# Side-chain edits in a minibinder against YbeY

The starting design is a 77-residue helical minibinder that rests mainly its first two helices against endoribonuclease YbeY from the Microgenomates group. All structures and binding effects here are model predictions, and experiments might show otherwise.

Target sequence: MLNVLFKTDSHYTVNRPRVRAAISVVLTERKVKGDMEISVIIVGDRMMKSLNKKYRKLDKTTDVLSFPLHDTNYTTPFVDPPDGFLRLGDIVISYPCAVEEAGEENVFVDDKIDELVSHATLHLLGFHHEE

Starting binder: MLDYDKVLDDIEKIAKKKLEENGFDEKAFFILLMDILFYLLEDDATEESVRKFVKKEAKKFVKEMKKNPIYEPYRIQ

This is the structural model for those sequences.
Amino acid sequence: MLNVLFKTDSHYTVNRPRVRAAISVVLTERKVKGDMEISVIIVGDRMMKSLNKKYRKLDKTTDVLSFPLHDTNYTTPFVDPPDGFLRLGDIVISYPCAVEEAGEENVFVDDKIDELVSHATLHLLGFHHEE
Amino acid sequence: MLDYDKVLDDIEKIAKKKLEENGFDEKAFFILLMDILFYLLEDDATEESVRKFVKKEAKKFVKEMKKNPIYEPYRIQ
């Protein structure tokens, strides 16, 4: 079972069922088992720039940051099923960056958010190079 | 308008201290940080109100993690 905790400013429109589905697809394809919890946080560029500066030492905004809670070898199944929900980690997305990139790529912003969330979910599972 | 750089430094000082005193490491801090970020998005948040909120949430987090750990290695601690 997948629990997604959404934290977003009401100024941003995010298709939450679609984001949940994108995460679920990644978990299914990677054969993740058990009850999982992921936090998805949608922010503006001021907050993202500060997070990127503090935790990645890059004084600029970015489109997505992920904060995995587990260091795993990606050559083995990532998840050991717990008795309750296991928190995989947290995903932070800049909505303005997603809008800009969607425009540059001529896709809808929801398409871009699905892409960012999917890549970030892979990073939470320990896949931190090309997928 | 909050200075997010200064606020993140304040959050880290307060939250990491509380977590370390109770045997938690940096991974626990990032869970707590994400819970705090929405408070920072409110228009009327001030540096003082953020510090008060962080202290409250860190205490609540420690209590909840001792009851219901949500990731390894915190289940042993």

The binder's N-terminus and helix 1 follow the target helix spanning Arg46 to Tyr55, placing acidic side chains against its Lys53 and Lys54. Binder helix 2 covers a largely hydrophobic surface that includes target Ile41, Met47, Leu51, Tyr55 and Phe67. Each variant edits the binder and is compared with the baseline, the best design so far.

## 1. p.Phe30Met

What does p.Phe30Met do in helix 2?

Prediction: Computed binding stays about level, so the baseline stands. Methionine keeps the ring's contact with target Phe67 but misses Tyr55. Contacts elsewhere with target Val92 and Arg87 also disappear, at little apparent cost.

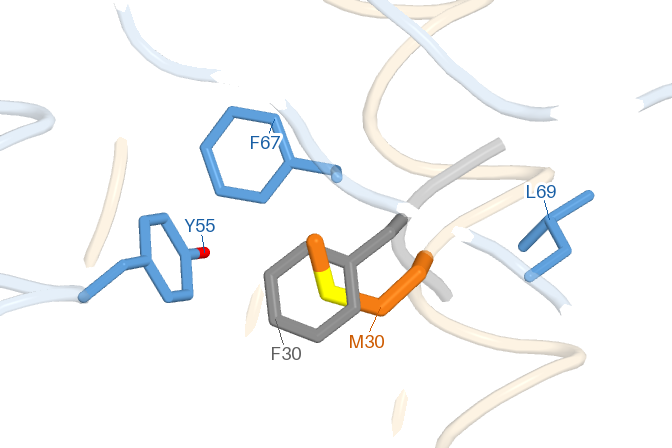
The p.Phe30Met edit, with the old side chain gray, the new one orange, and target Tyr55, Phe67 and Leu69 blue. The close-ups each come from a single predicted structure, whose polar contacts are dashed; the description keeps to bonds found in a majority of the models.

## 2. p.Leu2Gln + p.Tyr4Gln + p.Ile70Asp

How do these polar replacements fare?

Prediction: The variant is predicted to bind far worse and cannot be placed reliably. In the baseline, binder Leu2 and Ile70 make backbone hydrogen bonds to target Arg46 and Arg87, respectively, while Tyr4 lies against target Arg46 and Met47. Losing that ring may matter, but no edit is isolated.

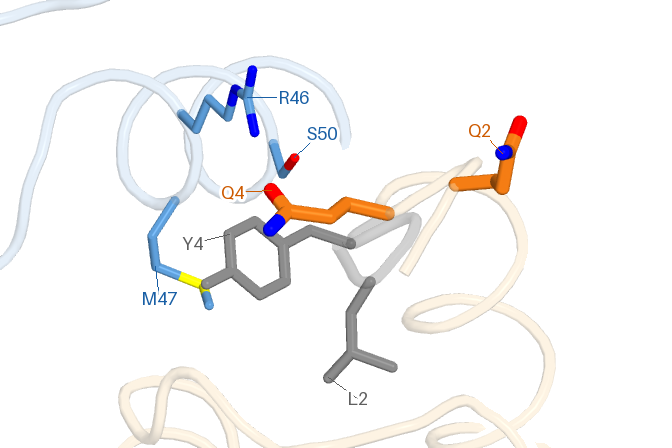
The p.Tyr4Gln + p.Leu2Gln edits beside target Arg46, Met47 and Ser50.

## 3. p.Leu40Tyr

What follows from p.Leu40Tyr, late in helix 2?

Prediction: Computed binding goes down sharply, leaving no dependable pose. Leucine sits against target Met47, where a larger, hydroxyl-bearing ring probably fits poorly.

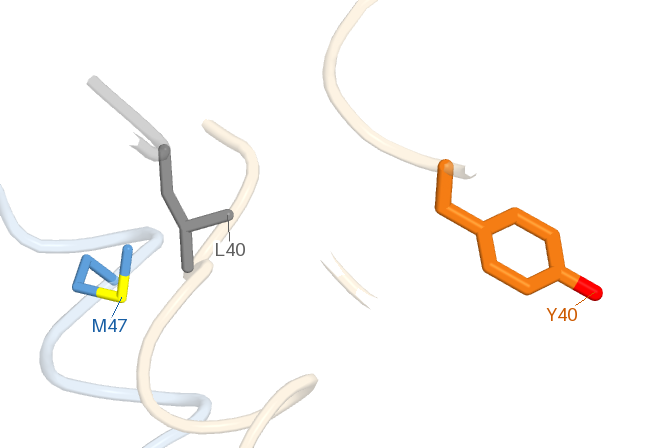
The p.Leu40Tyr variant overlaid on the earlier pose, near target Met47.

## 4. p.Phe61Leu

Does p.Phe61Leu in helix 3 matter?

Prediction: It is expected to enhance affinity greatly and becomes the baseline. Neither side chain steadily touches the target, yet the pose shifts. Binder Leu33, Met34 and Phe38 gain target Phe67, Ser39 and Leu5, respectively, while binder Lys27 leaves target Leu69 and Met34 leaves Phe67. The smaller residue may let the binder's helices settle differently.

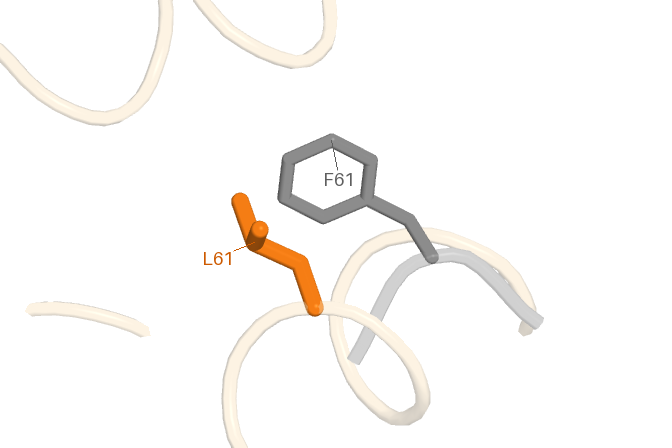
The p.Phe61Leu edit, with no target residue close enough to draw.

## 5. p.Leu8Thr + p.Leu33Ala + p.Ile70Tyr

What if both leucines shrink and position 70 turns aromatic?

Prediction: Computed binding drops steeply, and the pose is uncertain. Binder Leu8 otherwise meets target Ser50, Leu51 and Lys54, Leu33 meets Tyr55 and Phe67, and Ile70 meets Val79 and Pro82. Lost hydrophobic packing is a plausible cause.

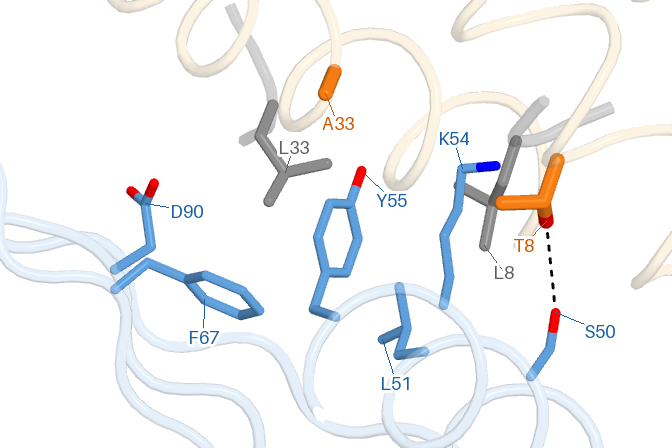
The p.Leu8Thr + p.Leu33Ala edits near target Leu51, Lys54, Tyr55 and Phe67.

## 6. p.Phe30Met

How does p.Phe30Met behave with binder Leu61 present?

Prediction: This time it is predicted to bind worse. Methionine again misses target Tyr55, and binder Tyr74 loses its hydrogen bond to the backbone of target Leu69. The edit's cost seems to depend on its surroundings.

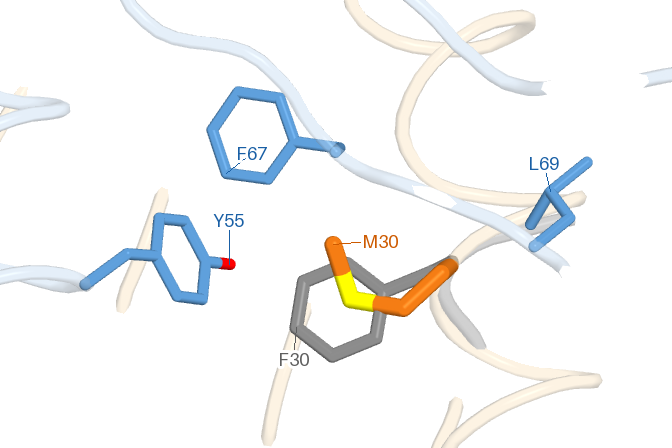
The p.Phe30Met edit beside target Tyr55, Phe67 and Leu69.

## 7. p.Glu12Trp

What does p.Glu12Trp do in helix 1?

Prediction: It is expected to reduce affinity severely, with no reliable placement. Glutamate lies along target Lys54 and forms a salt bridge with it, a likely important pairing that bulky, uncharged tryptophan cannot supply.

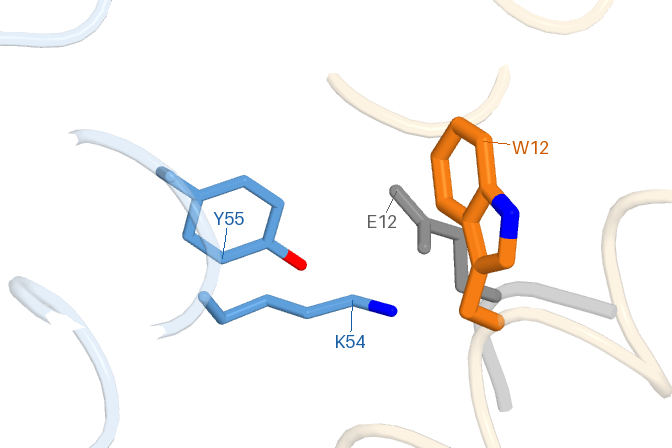
The p.Glu12Trp edit near target Lys54 and Tyr55.

## 8. p.Met34Phe

How does the middle of helix 2 respond to p.Met34Phe?

Prediction: Computed binding goes down. The ring retains target Ile41 and Asp90 but loses Ser39. The pose shifts, separating binder Leu33 from target Phe67 and binder Tyr74 from target Leu69. A flexible chain may suit these target strands better than a rigid ring.

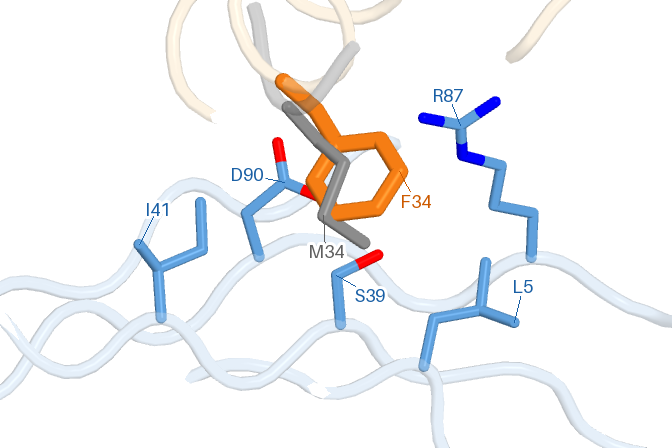
The p.Met34Phe edit near target Ser39, Ile41 and Asp90.

## 9. p.Met1Leu + p.Tyr4Glu + p.Leu37Gly

What comes of editing the N-terminal region and helix 2 together?

Prediction: The variant is predicted to bind far worse and lacks a trustworthy pose. Baseline Met1 and Tyr4 touch target Arg46, and Leu37 nestles among target Ile41, Met47 and Leu51. Glycine removes that side chain and may loosen the helix, though any of the edits could contribute.

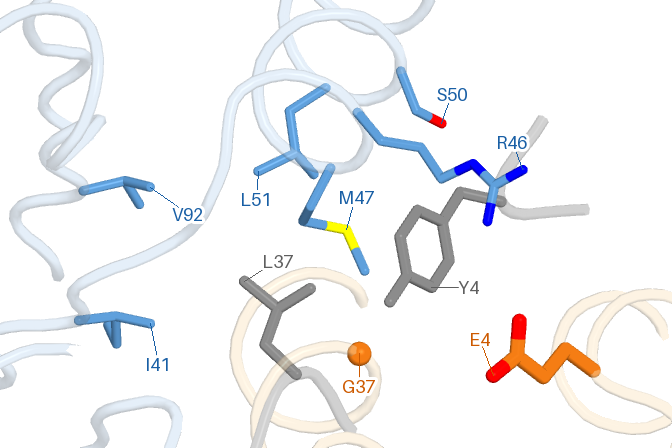
The p.Leu37Gly + p.Tyr4Glu edits near target Ile41, Arg46, Met47 and Leu51.

## 10. p.Glu12Trp + p.Leu33Tyr + p.Ile70Ala

How does tryptophan at position 12 fare with these partners?

Prediction: Computed binding again falls steeply, with the pose unresolved. The replaced residues contact target Lys54, Tyr55, Phe67, Val79 and Pro82. Variant 7 suggests that tryptophan alone could account for the drop.

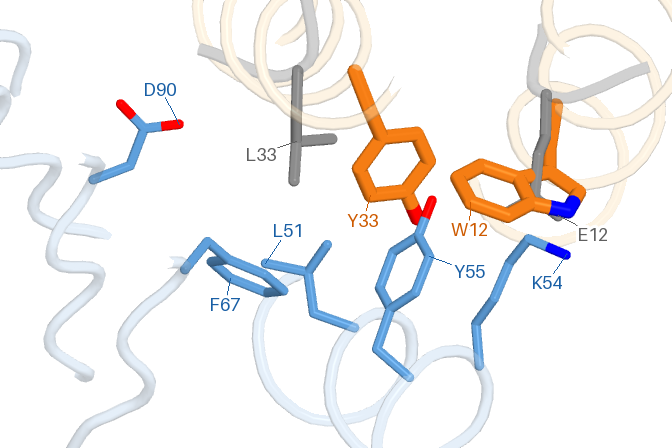
The p.Leu33Tyr + p.Glu12Trp edits overlaid on the earlier pose, near target Lys54, Tyr55 and Phe67.

## 11. p.Ile11Ala

What happens when p.Ile11Ala shortens a helix 1 side chain?

Prediction: Computed binding goes up, and the edit joins the baseline. Position 11 has no lasting target contact before or after, but binder Leu41 now reaches target Asp9. The benefit is probably indirect, perhaps through the binder's internal packing.

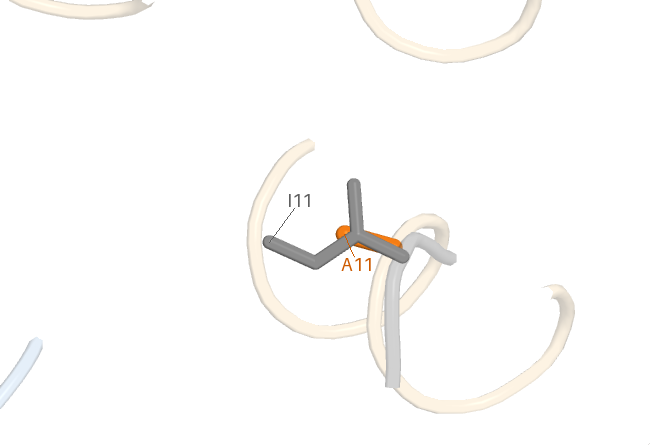
The p.Ile11Ala edit, with no target residue near enough to show.

## 12. p.Tyr4Met + p.Asp5Leu + p.Asn68Met

What do these nonpolar replacements bring?

Prediction: They are expected to reduce affinity greatly, and the pose shifts. Binder Met4 keeps target Met47 but loses Arg46. Binder Leu5 touches target Lys53 and Lys54 without aspartate's hydrogen bond to Ser50 or salt bridge to Lys53, while loop residue Met68 only grazes target Pro82. The new contacts seem a poor trade.

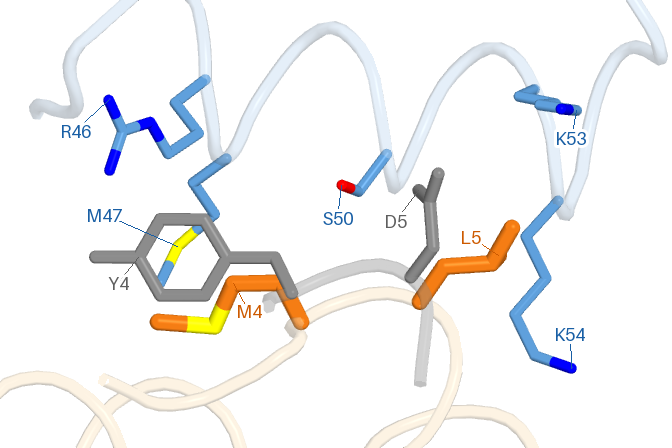
The p.Tyr4Met + p.Asp5Leu edits near target Arg46, Met47, Ser50 and Lys53.

## 13. p.Lys18Ile + p.Phe30Met + p.Asp35Pro

How does methionine at position 30 fare alongside edits in helices 1 and 2?

Prediction: The variant is predicted to bind better, and all three edits carry forward. Binder Met30 now holds both target Tyr55 and Phe67, as phenylalanine does. Positions 18 and 35 make no consistent target contact in either form, so the contacts do not explain the gain, which belongs to the combination.

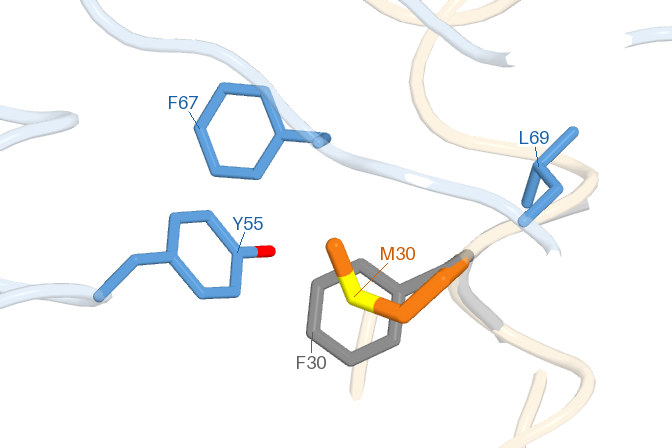
The p.Phe30Met edit with target Tyr55, Phe67 and Leu69.

## 14. p.Val62Ile

What does one extra carbon, from p.Val62Ile, do in helix 3?

Prediction: Expected affinity is essentially unchanged, and the baseline stays. Neither residue steadily engages the target, and an added contact between binder Ile70 and target Pro82 brings no evident benefit.

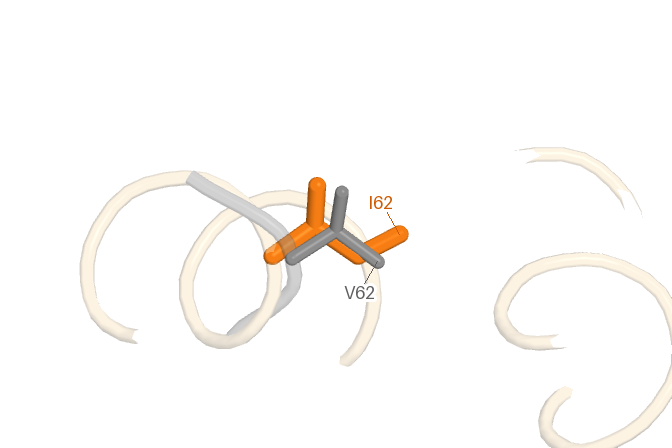
The p.Val62Ile edit, with no target residue within drawing range.

## 15. p.Leu8Ser

How does helix 1 take p.Leu8Ser?

Prediction: Computed binding goes down sharply. Serine still touches target Lys54, but binder Ile31 loses its backbone hydrogen bond to target Arg87, and binder Leu33 leaves target Tyr55. Leucine's nonpolar bulk may help position helix 2.

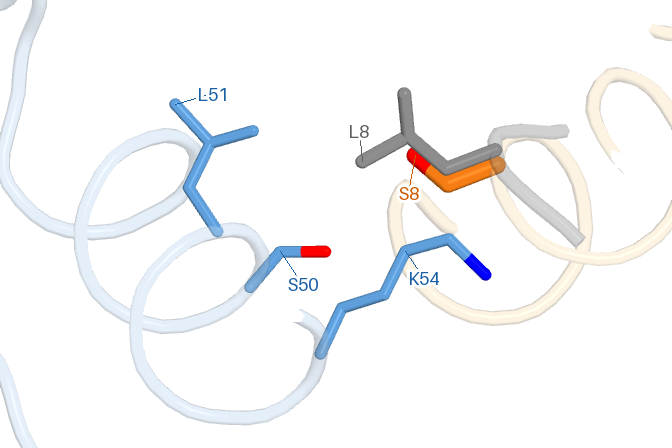
The p.Leu8Ser edit near target Ser50, Leu51 and Lys54.

## 16. p.Phe29Tyr + p.Ile31Leu + p.Met34Arg

What is the net effect of these helix 2 edits?

Prediction: The variant is predicted to bind about equally and is not kept. Binder Tyr29 hydrogen-bonds to target Tyr55, and Leu31 adds target Leu69. Binder Arg34 trades target Asp90 for Leu5, Ser39 and a salt bridge with Glu37, but approaches the like-charged Arg87. Binder Leu37 also loses target Met47, so gains and losses may cancel.

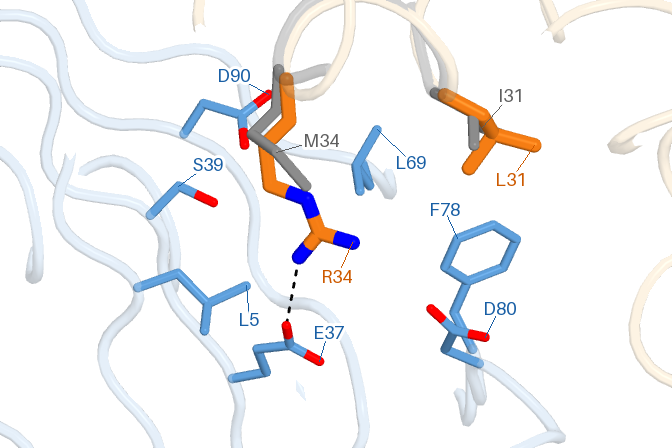
The p.Met34Arg + p.Ile31Leu edits near target Leu5, Glu37, Ser39, Leu69 and Asp90.

## 17. p.Tyr4Ala + p.Leu8Tyr + p.Phe29Ile

What if positions 4 and 29 give up rings and position 8 gains one?

Prediction: This is expected to reduce affinity greatly. Binder Tyr8 and Glu12 gain hydrogen bonds to target Tyr55, but Ile29 loses a faint contact there and Ala4 merely brushes target Met47. Binder Met1 and Leu2 release target Arg46, and Asp5 releases Ser50, suggesting that the N-terminal grip outweighs the new bonds.

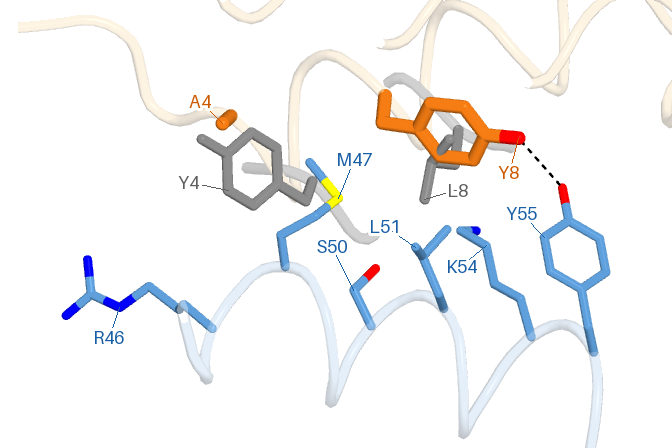
The p.Leu8Tyr + p.Tyr4Ala edits near target Arg46, Met47, Lys54 and Tyr55.

## The final design and what the predictions favor

Variant 13 is best overall. It carries p.Ile11Ala + p.Lys18Ile + p.Phe30Met + p.Asp35Pro + p.Phe61Leu and is predicted to bind far better than the start, with a confidently modelled interface.

Final binder: MLDYDKVLDDAEKIAKKILEENGFDEKAFMILLMPILFYLLEDDATEESVRKFVKKEAKKLVKEMKKNPIYEPYRIQ

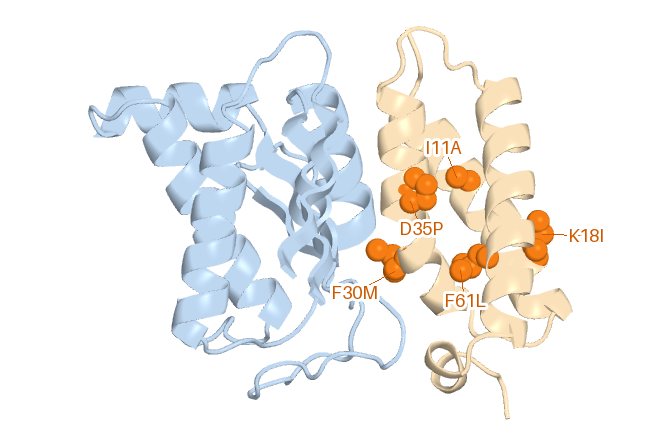
The final complex, with the target pale blue, the binder pale orange and side chains that differ from the start as orange spheres.

Along the target helix, the predictions favor tyrosine at binder position 4 against Arg46 and Met47, leucine at 8, and acidic residues at 5, 9 and 12 facing Lys53 and Lys54. On helix 2, they favor hydrophobic residues at 30 and 33 for target Tyr55 and Phe67, leucines at 37 and 40 around target Met47, and a flexible chain at 34. Binder Phe38, Leu41 and Glu42 complete the interface around target Lys7. Away from the interface, smaller side chains at 11 and 61 improve computed binding.

The predictions disfavor serine at 8, tryptophan at 12, phenylalanine at 34 and tyrosine at 40, along with combinations that strip away binder Tyr4, Leu33 or Leu37.